# Mutating a minibinder against thymidylate kinase

The target was thymidylate kinase from Gemmataceae.

Target sequence: MFFSLDGLDGTGKSTQCRLLVDWLNATGYPATGCIDPGGTELGAKIRSLLLDNRQQMHVRTEALLFMASRAELVETVIRPALEAGRIVISDRYLLANVVYQGHAGDLDPDALWSIGSFSTHGMNPDHIFLLDLPSDQAHQRLVRPHDRMEAKGSTFRERVRQGFLREASRRPDQITIVDASAEIDVVFANLQQLIRPFLER

Starting binder: METYEEFLNREGRKGLAFLKELYEAIKENPPTEGDEEFVEDLEYAIENGDDYDDQFSYMRGQNLSDLSPENRERYDELFDKYF

Backbone model:
């Protein structure tokens, strides 16, 4: 079984991913987490290129670097873990690429889905949990006081949120929206309830 | 062999160490207005996280164009040291 968590930064994805992995292991379901981008030795180098704000990077190059990191993560981490009978929980996956570079960026979301299908060799999560809260609330959980004064930064974050919600509405059987405005333990309990039916199969 | 949690902790500590060293390096120079804004954001980032994903979002959003040439050079040196 393969799950991914997604949403804006500041929604608590990494915290929930760690809590879920620990819970699954503690209750007898071997599990591992991974992170996108990064999560492999090669992926960490690719992440360093994406972090480097000193270089101008065309948006297609950026999108393809995310895809390359994900391709390595799939073949060296995700696929082997799934073949070993482990549950995988990914902190971000292909959906983030489609939303950030597509819906909120300049690229065609459907093209990114197609390229992503090739890049992952068709490896898709069994389910995606979208942690959602208003973009200004997610931003308040982040470390950028000056971004609250920048109209472009606020507009971009709202486009990202709307991009996630649009993809969720297109794929209601694959993407569940989780209310991330609640406390960490409440969000965690909700995720556990959503995952339990998959464990019984 | 490195676990997922060990990976996140190592990379989060590395990122935080970069941000802290950058903060100290920039404080050694008299700041321009652009440097002051950058330092203010950096102080907040340091105080509030070593989270790997949040650091990624923060660092990609940094505006380097307003840094003084001297502090931009320090940024470049430290970035290459850590990444």
């Amino acid at each position: 079984m393969f799950f991914s968590l997604d949403g804006l930064d500041g929604t608590g994805k990494s915290t929930q991913c760690r809590l879920l992995v620990d819970w699954l292991n503690a209750t007898g379901y071997p599990a591992t987490g991974c992170i996108d981008p990064g999560g492999t030795e090669l992926g960490a180098k690719i992440r360093s290129l994406l972090l480097d704000n000193r270089q101008q990077m065309h948006v297609r190059t950026e999108a393809l670097l995310f895809m390359a990191s994900r391709a390595e993560l799939v073949e060296t981490v995700i696929r082997p873990a799934l073949e070993a009978g482990r549950i995988v929980i990914s902190d971000r996956y292909l959906l983030a690429n489609v939303v950030y570079q597509g819906h909120a960026g300049d690229l065609d979301p459907d093209a990114l889905w197609s390229i992503g299908s090739f890049s992952t060799h068709g490896m898709n999560p069994d389910h995606i949990f979208l942690l959602d809260l208003p973009s200004d609330q997610a931003h308040q959980r982040l470390v950028r006081p000056h971004d609250r004064m920048e109209a472009k930064g606020s507009t971009f974050r709202e486009r990202v949120r709307q991009g996630f919600l649009r993809e969720a509405s297109r794929r209601p059987d694959q993407i569940t929206i989780v209310d991330a405005s609640a406390e960490i333990d409440v969000v965690f309990a909700n995720l556990q309830q959503l995952i339990r039916p998959f464990l019984e199969r | 062999m490195e676990t997922y949690e060990e990976f996140l902790n190592r990379e989060g500590r590395k990122g935080l160490a970069f941000l802290k060293e950058l903060y100290e390096a920039i404080k050694e120079n008299p700041p321009t207005e652009g440097d002051e804004e950058f330092v203010e954001d950096l102080e907040y980032a340091i105080e509030n996280g070593d989270d790997y994903d949040d650091q990624f979002s923060y660092m990609r959003g940094q505006n380097l164009s307003d840094l003084s040439p001297e502090n931009r050079e320090r940024y470049d040196e430290l970035f290459d040291k850590y990444f």

All structures and outcomes described here were computed, and none was measured by experiment.

## Step 1: Phe7Glu and Asn9Asp

In the binder's first helix, Phe7 lay against the target's Ile35 and Gly39, while Asn9 had no lasting contact. Carrying Phe7Glu and Asn9Asp, the binder was predicted to attach more firmly, and it became the parent for the next step.

Glu7 stayed against Ile35 and hydrogen-bonded to the Gly39 backbone. The binder's Asp9 and unchanged Glu11 formed salt bridges with the target's Arg18 and Arg47, respectively. Acidic side chains probably suited this arginine-flanked surface, though neither mutation could be credited alone.

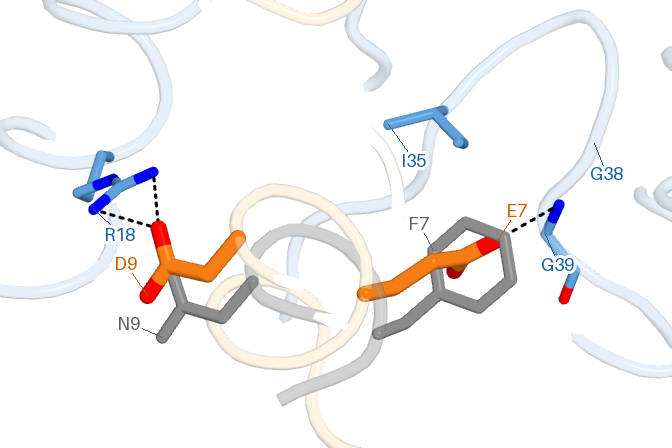
Phe7Glu and Asn9Asp, with old side chains in gray, new ones in orange, and the target's Arg18, Ile35, Gly38 and Gly39 in blue. These views use one predicted model apiece and draw its polar contacts as dashes; some don't hold up in repeat predictions, and the text doesn't count them.

## Step 2: Leu8Val, Arg60Met and Gln62Leu

The binder's Leu8 touched the target's Ile35. Arg60, in the third helix, contacted the target's Leu50, Asn53 and Phe66 and paired with its Glu62, while the backbone of binder Gln62 bonded to Asn53. With Leu8Val, Arg60Met and Gln62Leu, predicted binding improved on the parent, and all three were kept.

Val8 only grazed the target, Met60 rested on Phe66, and Leu62 preserved the backbone bond. Elsewhere, the binder's Asp51 gained hydrogen bonds to the target's Ser14, and its Asp54 no longer sat close to the like-charged target Asp9. These indirect changes may have outweighed the lost salt bridge.

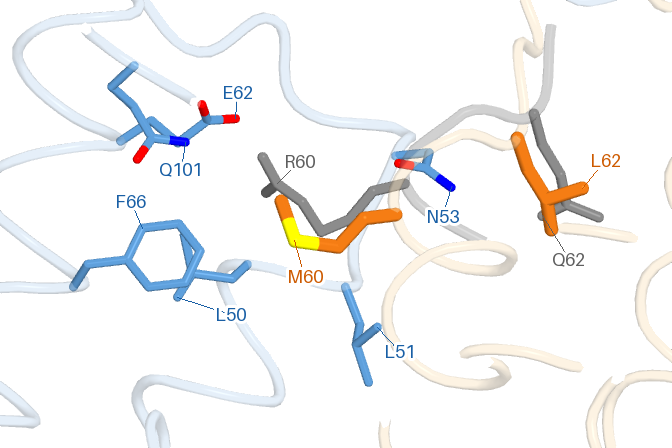
Arg60Met and Gln62Leu near the target's Leu50, Leu51, Asn53, Glu62 and Phe66.

## Step 3: Glu7Phe and Phe79Tyr

The binder's Glu7 engaged the target's Ile35, Gly39 and Arg47, and Phe79, in the fourth helix, lay against the target's Leu51, Asp52 and Arg54. With Glu7Phe and Phe79Tyr, the computed affinity fell sharply, and the parent was retained.

Tyr79 kept those contacts and added hydrogen bonds to the target backbone. Phe7 still touched Ile35 and Gly39 but could make neither the hydrogen bond nor the salt bridge of glutamate, which made it the likelier cause.

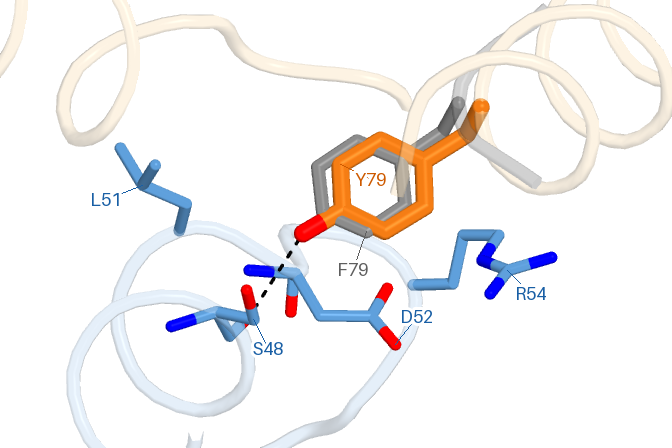
Phe79Tyr with the target's Ser48, Leu51, Asp52 and Arg54.

## Step 4: Ser57Thr and Asp76Ser

The binder's Ser57, in the third helix, brushed the target's Asp9 and Arg92, and Asp76, in the fourth, lay against the target's Arg54 and made a backbone hydrogen bond with it. For Ser57Thr and Asp76Ser, the prediction was better binding, and this design became the parent.

Thr57 settled against Asp9, perhaps because its extra methyl group filled a gap. Ser76 still touched Arg54, and the binder's Tyr75 gained contact with the target's Asn53. Either mutation could have been responsible.

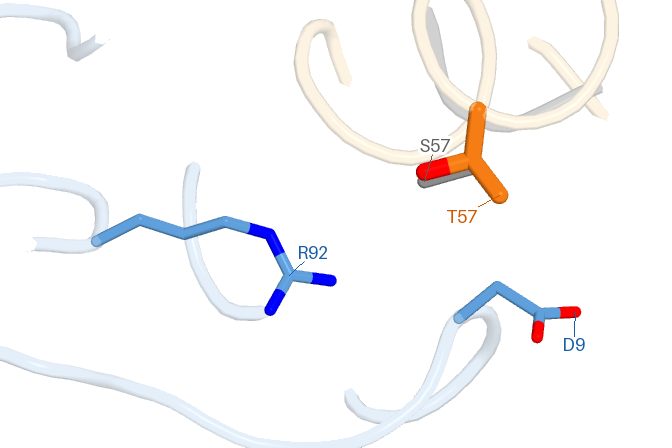
Ser57Thr beside the target's Asp9 and Arg92.

## Step 5: Asp51Val and Phe56Leu

The binder's Asp51, in the loop before the third helix, hydrogen-bonded to the side chains and backbones of the target's Ser14 and Thr15. Binder Phe56 sat among the target's Pro37, Arg47, Leu51 and Phe66. Carrying Asp51Val and Phe56Leu, the binder was expected to attach far less firmly, and both were discarded.

Leu56 occupied much the same hydrophobic patch, but Val51 made no stable contact. A carboxylate is well suited to accepting hydrogen bonds from hydroxyls and backbone amides, and valine's inability to do so probably mattered most.

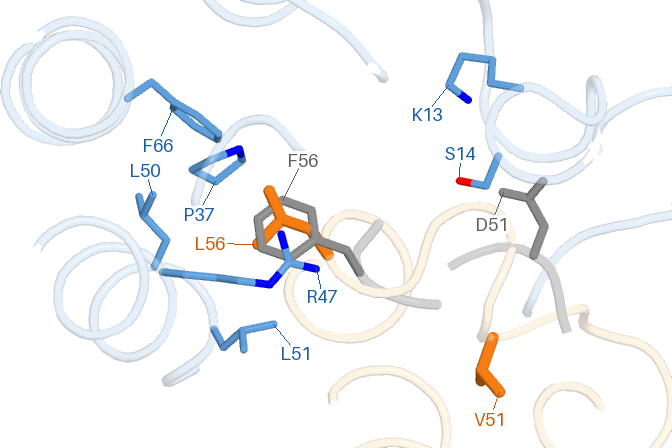
Asp51Val and Phe56Leu with the target's Lys13, Ser14, Pro37, Arg47, Leu51 and Phe66.

## Step 6: Asp51Tyr and Tyr58Arg

The binder's Asp51 held the target's Ser14 and Thr15, while Tyr58, in the third helix, hydrogen-bonded to the target's Asp9. With Asp51Tyr and Tyr58Arg, the binder was greatly impaired in predicted binding relative to the parent, which stayed in place.

Arg58 formed a salt bridge with Asp9, but Tyr51 only skimmed Thr15. A bulky, neutral phenol apparently could not replace the compact carboxylate.

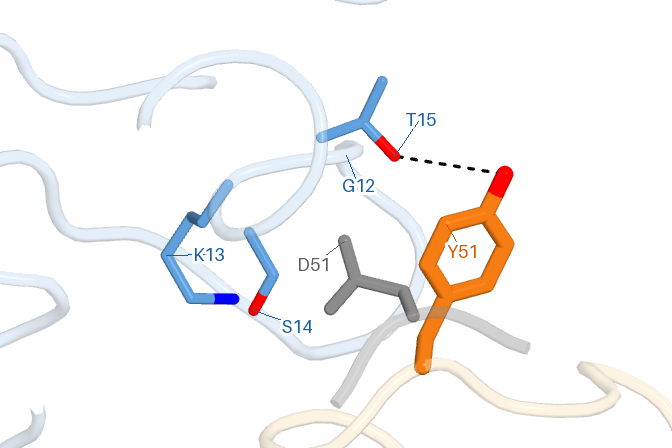
Asp51Tyr beside the target's Gly12, Lys13, Ser14 and Thr15.

## Step 7: Asp51Pro and Phe83Tyr

Besides its hydrogen bonds, the binder's Asp51 touched the target's Gly12, and the terminal Phe83 rested on the target's Leu51. With Asp51Pro and Phe83Tyr, the modelled affinity dropped steeply, and neither was kept.

Tyr83 preserved the Leu51 contact. Pro51 had no steady partner, and nearby binder Asp53 lost some contact with the target's Lys13, Ser14 and Arg92. Although each came with a second mutation, the valine, tyrosine and proline results together pointed to a need for Asp51.

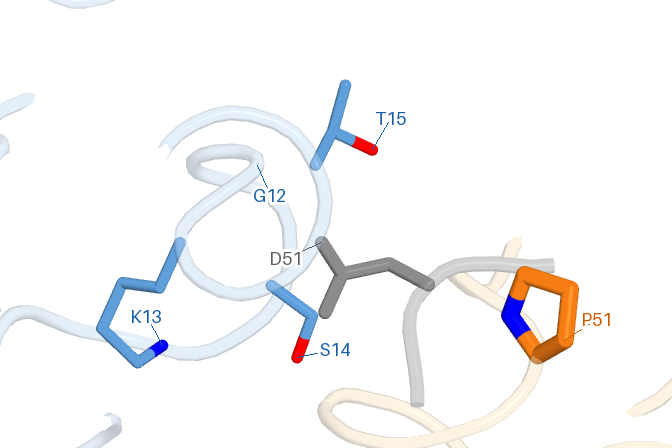
Asp51Pro with target residues Gly12 through Thr15.

## Step 8: Phe56Trp, Thr57Asp and Leu62Phe

The binder's Phe56 filled the patch around the target's Pro37 and Phe66, Thr57 touched the target's Asp9, and the Leu62 backbone bonded to the target's Asn53. For Phe56Trp, Thr57Asp and Leu62Phe, the computed verdict was weaker binding, so the parent remained.

Trp56 exchanged Phe66 for the target's Leu50, and Phe62 kept the backbone bond. Asp57 paired with the target's Arg92 but put a negative charge beside Asp9, while binder Asp53 lost its salt bridge to the target's Lys13. Crowded acidic groups may have contributed, as may the larger ring.

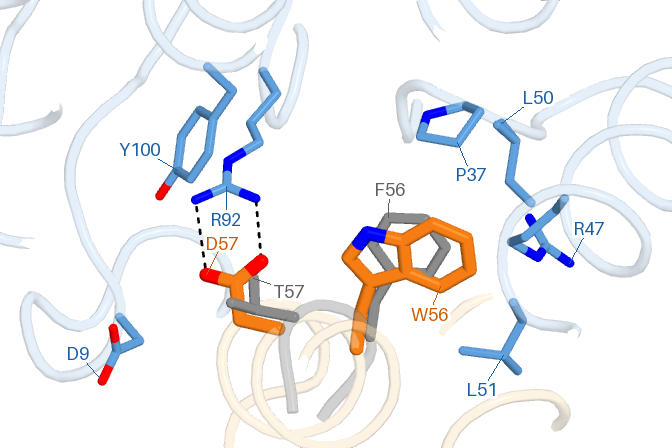
Phe56Trp and Thr57Asp with the target's Asp9, Pro37, Arg47, Leu50, Leu51 and Arg92.

## Step 9: Tyr44Phe and Phe83Tyr

The binder's Tyr44, in the second helix, lightly touched the target's Leu142, Val143 and Pro145, and Phe83 lay on the target's Leu51. Carrying Tyr44Phe and Phe83Tyr, the binder was predicted to attach about as firmly as the parent, which was kept.

Phe44 leaned on the target's Leu142 and Arg144, and Tyr83 stayed on Leu51. Neither hydroxyl seemed to matter much, which strengthened the case against Pro51 in step 7.

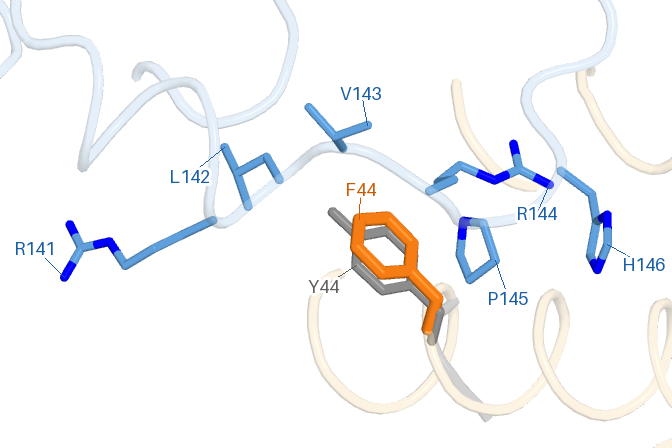
Tyr44Phe alongside target residues Arg141 through His146.

## Step 10: Tyr4Thr and Glu11Arg

In the binder's first helix, Tyr4 covered the target's Cys17, Gly33, Cys34 and Ile35, and Glu11 paired with the target's Arg47. With Tyr4Thr and Glu11Arg, predicted binding was severely impaired relative to the parent, and the pair was dropped.

The complex could not be modelled reliably, so no new contacts could be assigned. Removing a broad aromatic surface and reversing a charge near Arg47 were both plausible causes.

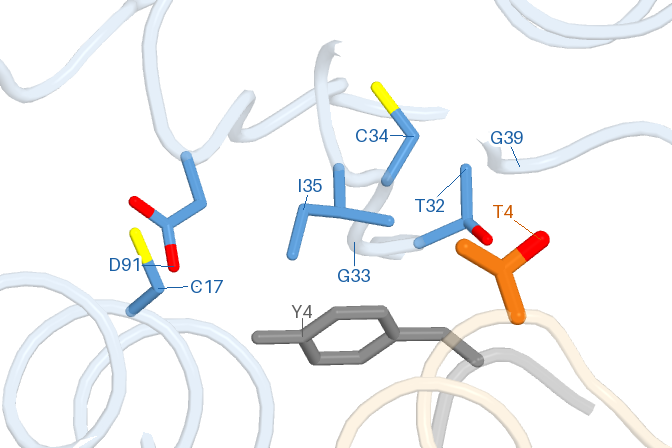
Tyr4Thr with the target's Cys17, Gly33, Cys34 and Ile35.

## Step 11: Glu40Asp, Asp53Lys and Met59Ile

The binder's Glu40, in the second helix, paired with the target's Arg148. In the third helix, Asp53 bridged the target's Lys13 and Arg92 despite lying near its Asp91, and Met59 touched the target's Leu51. With Glu40Asp, Asp53Lys and Met59Ile, the expected affinity fell, and the parent was unchanged.

Asp40 bonded to the target's His146, and Ile59 stayed on Leu51. Lys53 reached the backbones of the target's Asp36 and Asp91 but gave up the salt bridges, probably a poor trade between basic residues.

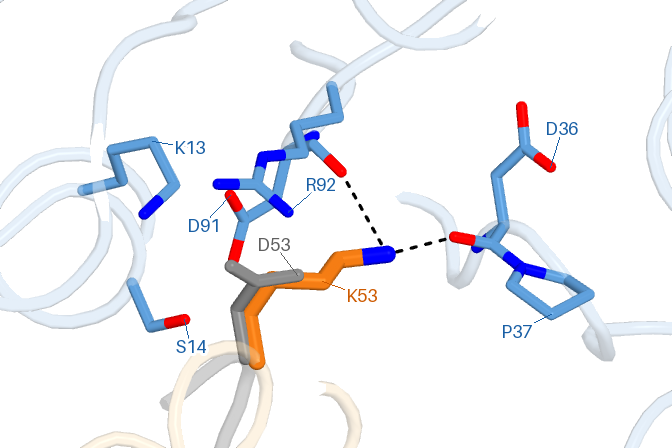
Asp53Lys among the target's Lys13, Ser14, Asp36, Asp91 and Arg92.

## Step 12: Met59Leu and Leu62Tyr

The binder's Met59 contacted the target's Leu51, and Leu62, in the following loop, bonded through its backbone to the target's Asn53. For Met59Leu and Leu62Tyr, the prediction was worse binding, and neither was carried forward.

Both new residues preserved these interactions, so the local contacts did not explain the result. Farther away, binder Asp51 lost some of its hold on the target's Gly12 and Ser14.

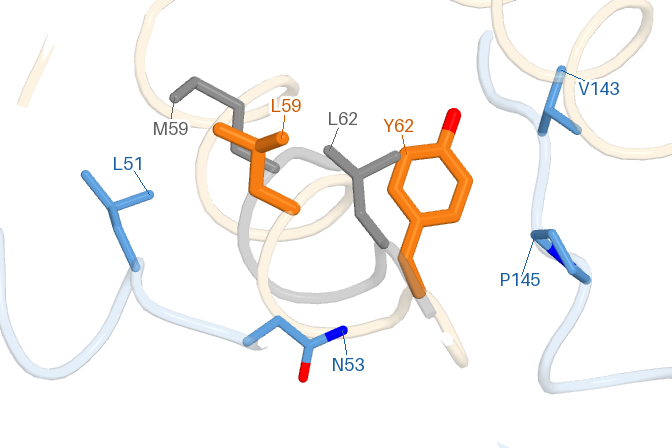
Met59Leu and Leu62Tyr with the target's Leu51, Asn53, Val143 and Pro145.

## Step 13: Val8Ser and Glu40Asn

The binder's Val8 grazed the target's Arg18 and Ile35, and Glu40 formed a salt bridge with the target's Arg148. Carrying Val8Ser and Glu40Asn, the binder was expected to attach with roughly equal firmness, and the parent was retained.

Ser8 hydrogen-bonded to Arg18, while Asn40 found no lasting partner. Either the Arg148 bridge was worth little or the new bond offset it. Binder Asp51 also loosened here, so a partial loss of its contacts was apparently tolerable.

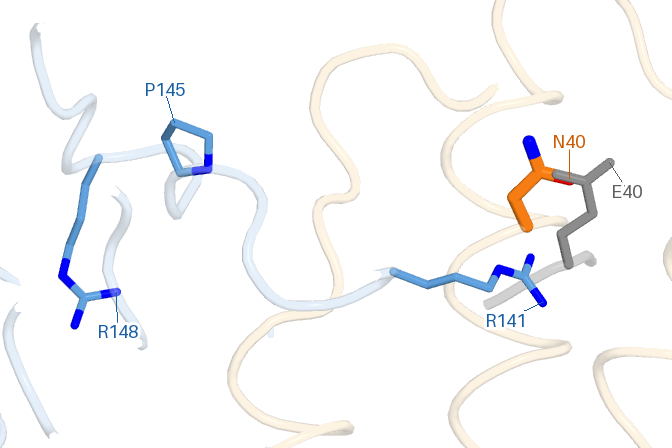
Glu40Asn near the target's Arg141, Pro145 and Arg148.

## Step 14: Glu7Arg and Asp53Ala

The binder's Glu7 touched the target's Ile35 and bonded to its Gly39 backbone, while Asp53 paired with the target's Lys13 and Arg92. With Glu7Arg and Asp53Ala, the binder was far weaker than the parent in computed binding, and both were set aside.

Arg7 made only glancing contacts around Gly39, and Ala53 scarcely reached the target's Ser14 and Asp91. Each mutation removed a carboxylate from a basic neighborhood, so both may have contributed.

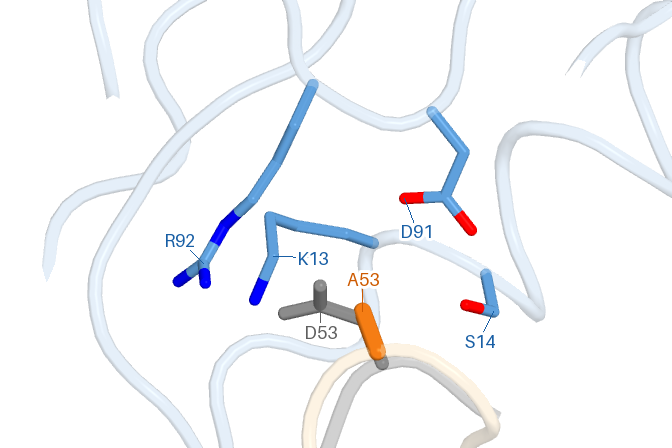
Asp53Ala with the target's Lys13, Ser14, Asp91 and Arg92.

## Step 15: Glu40Tyr and Tyr52Phe

The binder's Glu40 paired with the target's Arg148, and Tyr52, in the third helix, lay against the target's Ile35 and Arg47, hydrogen-bonding to the latter. With Glu40Tyr and Tyr52Phe, the predicted affinity stayed about where it was, and the parent was kept.

Tyr40 rested on the target's Arg144 and His146. Phe52 held its position without the hydrogen bond, suggesting that the ring mattered more than the hydroxyl. The salt bridge from binder Glu11 to Arg47 also disappeared at no evident net cost.

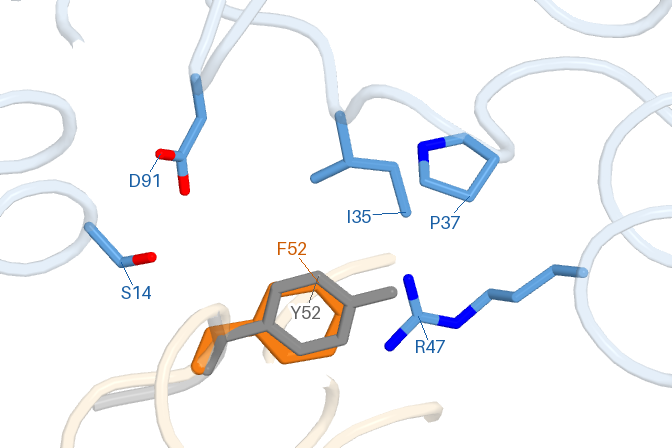
Tyr52Phe with the target's Ile35, Pro37 and Arg47.

## Step 16: Glu7Arg, Glu37Arg and Phe56Ile

The binder's Glu7 engaged the target's Ile35 and Gly39, Glu37 in the second helix brushed the target's Arg148, and Phe56 sat among the target's Pro37, Arg47, Leu51 and Phe66. For Glu7Arg, Glu37Arg and Phe56Ile, the modelled verdict was much weaker binding, and none was adopted.

Arg7 shifted to the target's Thr40 without a hydrogen bond, Arg37 placed a positive charge beside Arg148, and Ile56 lost contact with Arg47. Any of these could have hurt, though every replacement of Glu7 had come with a large predicted loss.

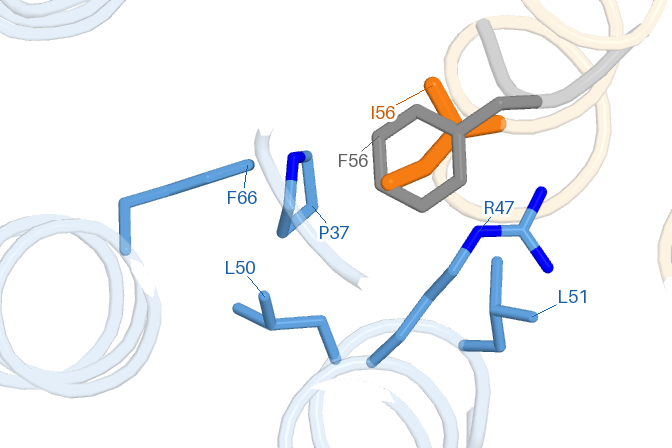
Phe56Ile among the target's Pro37, Arg47, Leu50, Leu51 and Phe66.

## The resulting design

The best design was that of step 4, carrying Phe7Glu, Leu8Val, Asn9Asp, Ser57Thr, Arg60Met, Gln62Leu and Asp76Ser. Its interface was modelled with confidence, and it was predicted to bind far better than the starting binder.

Final sequence: METYEEEVDREGRKGLAFLKELYEAIKENPPTEGDEEFVEDLEYAIENGDDYDDQFTYMMGLNLSDLSPENRERYSELFDKYF

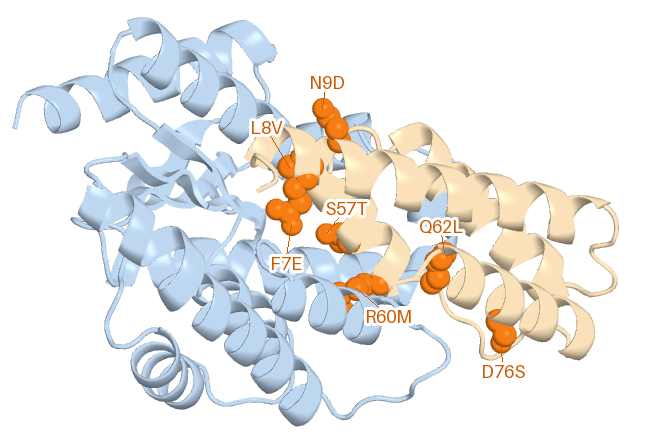
The whole final complex, with the target in pale blue, the binder in pale orange, and side chains that differ from the start as orange spheres.

## What the target wants from a binder

The predictions favored well-placed carboxylates, although mutations always came in groups and individual roles were inferred. The strongest cases were binder Asp51, accepting hydrogen bonds from the target's Ser14 and Thr15, and Glu7, beside the target's Gly39 and Arg47. Binder Asp53 likewise suited the target's Lys13 and Arg92.

They also favored keeping the nonpolar contacts: binder Tyr4 over the target's Cys17 and Gly33 to Ile35, an aromatic ring at position 52, Phe56 against the target's Pro37 and Phe66, and Met59 and Phe79 on the target's Leu51. A small, neutral threonine at binder position 57 fitted beside the target's Asp9, while positions 8, 40, 44 and 83 appeared more tolerant.

The predictions argued against replacing Asp51, against positive charge at binder positions 7, 11, 37 and 53, and, more tentatively, against an acid at 57 or an aromatic ring at 62. A new salt bridge or hydrogen bond did not rescue predicted binding when the carboxylate at position 7, 51 or 53 was lost.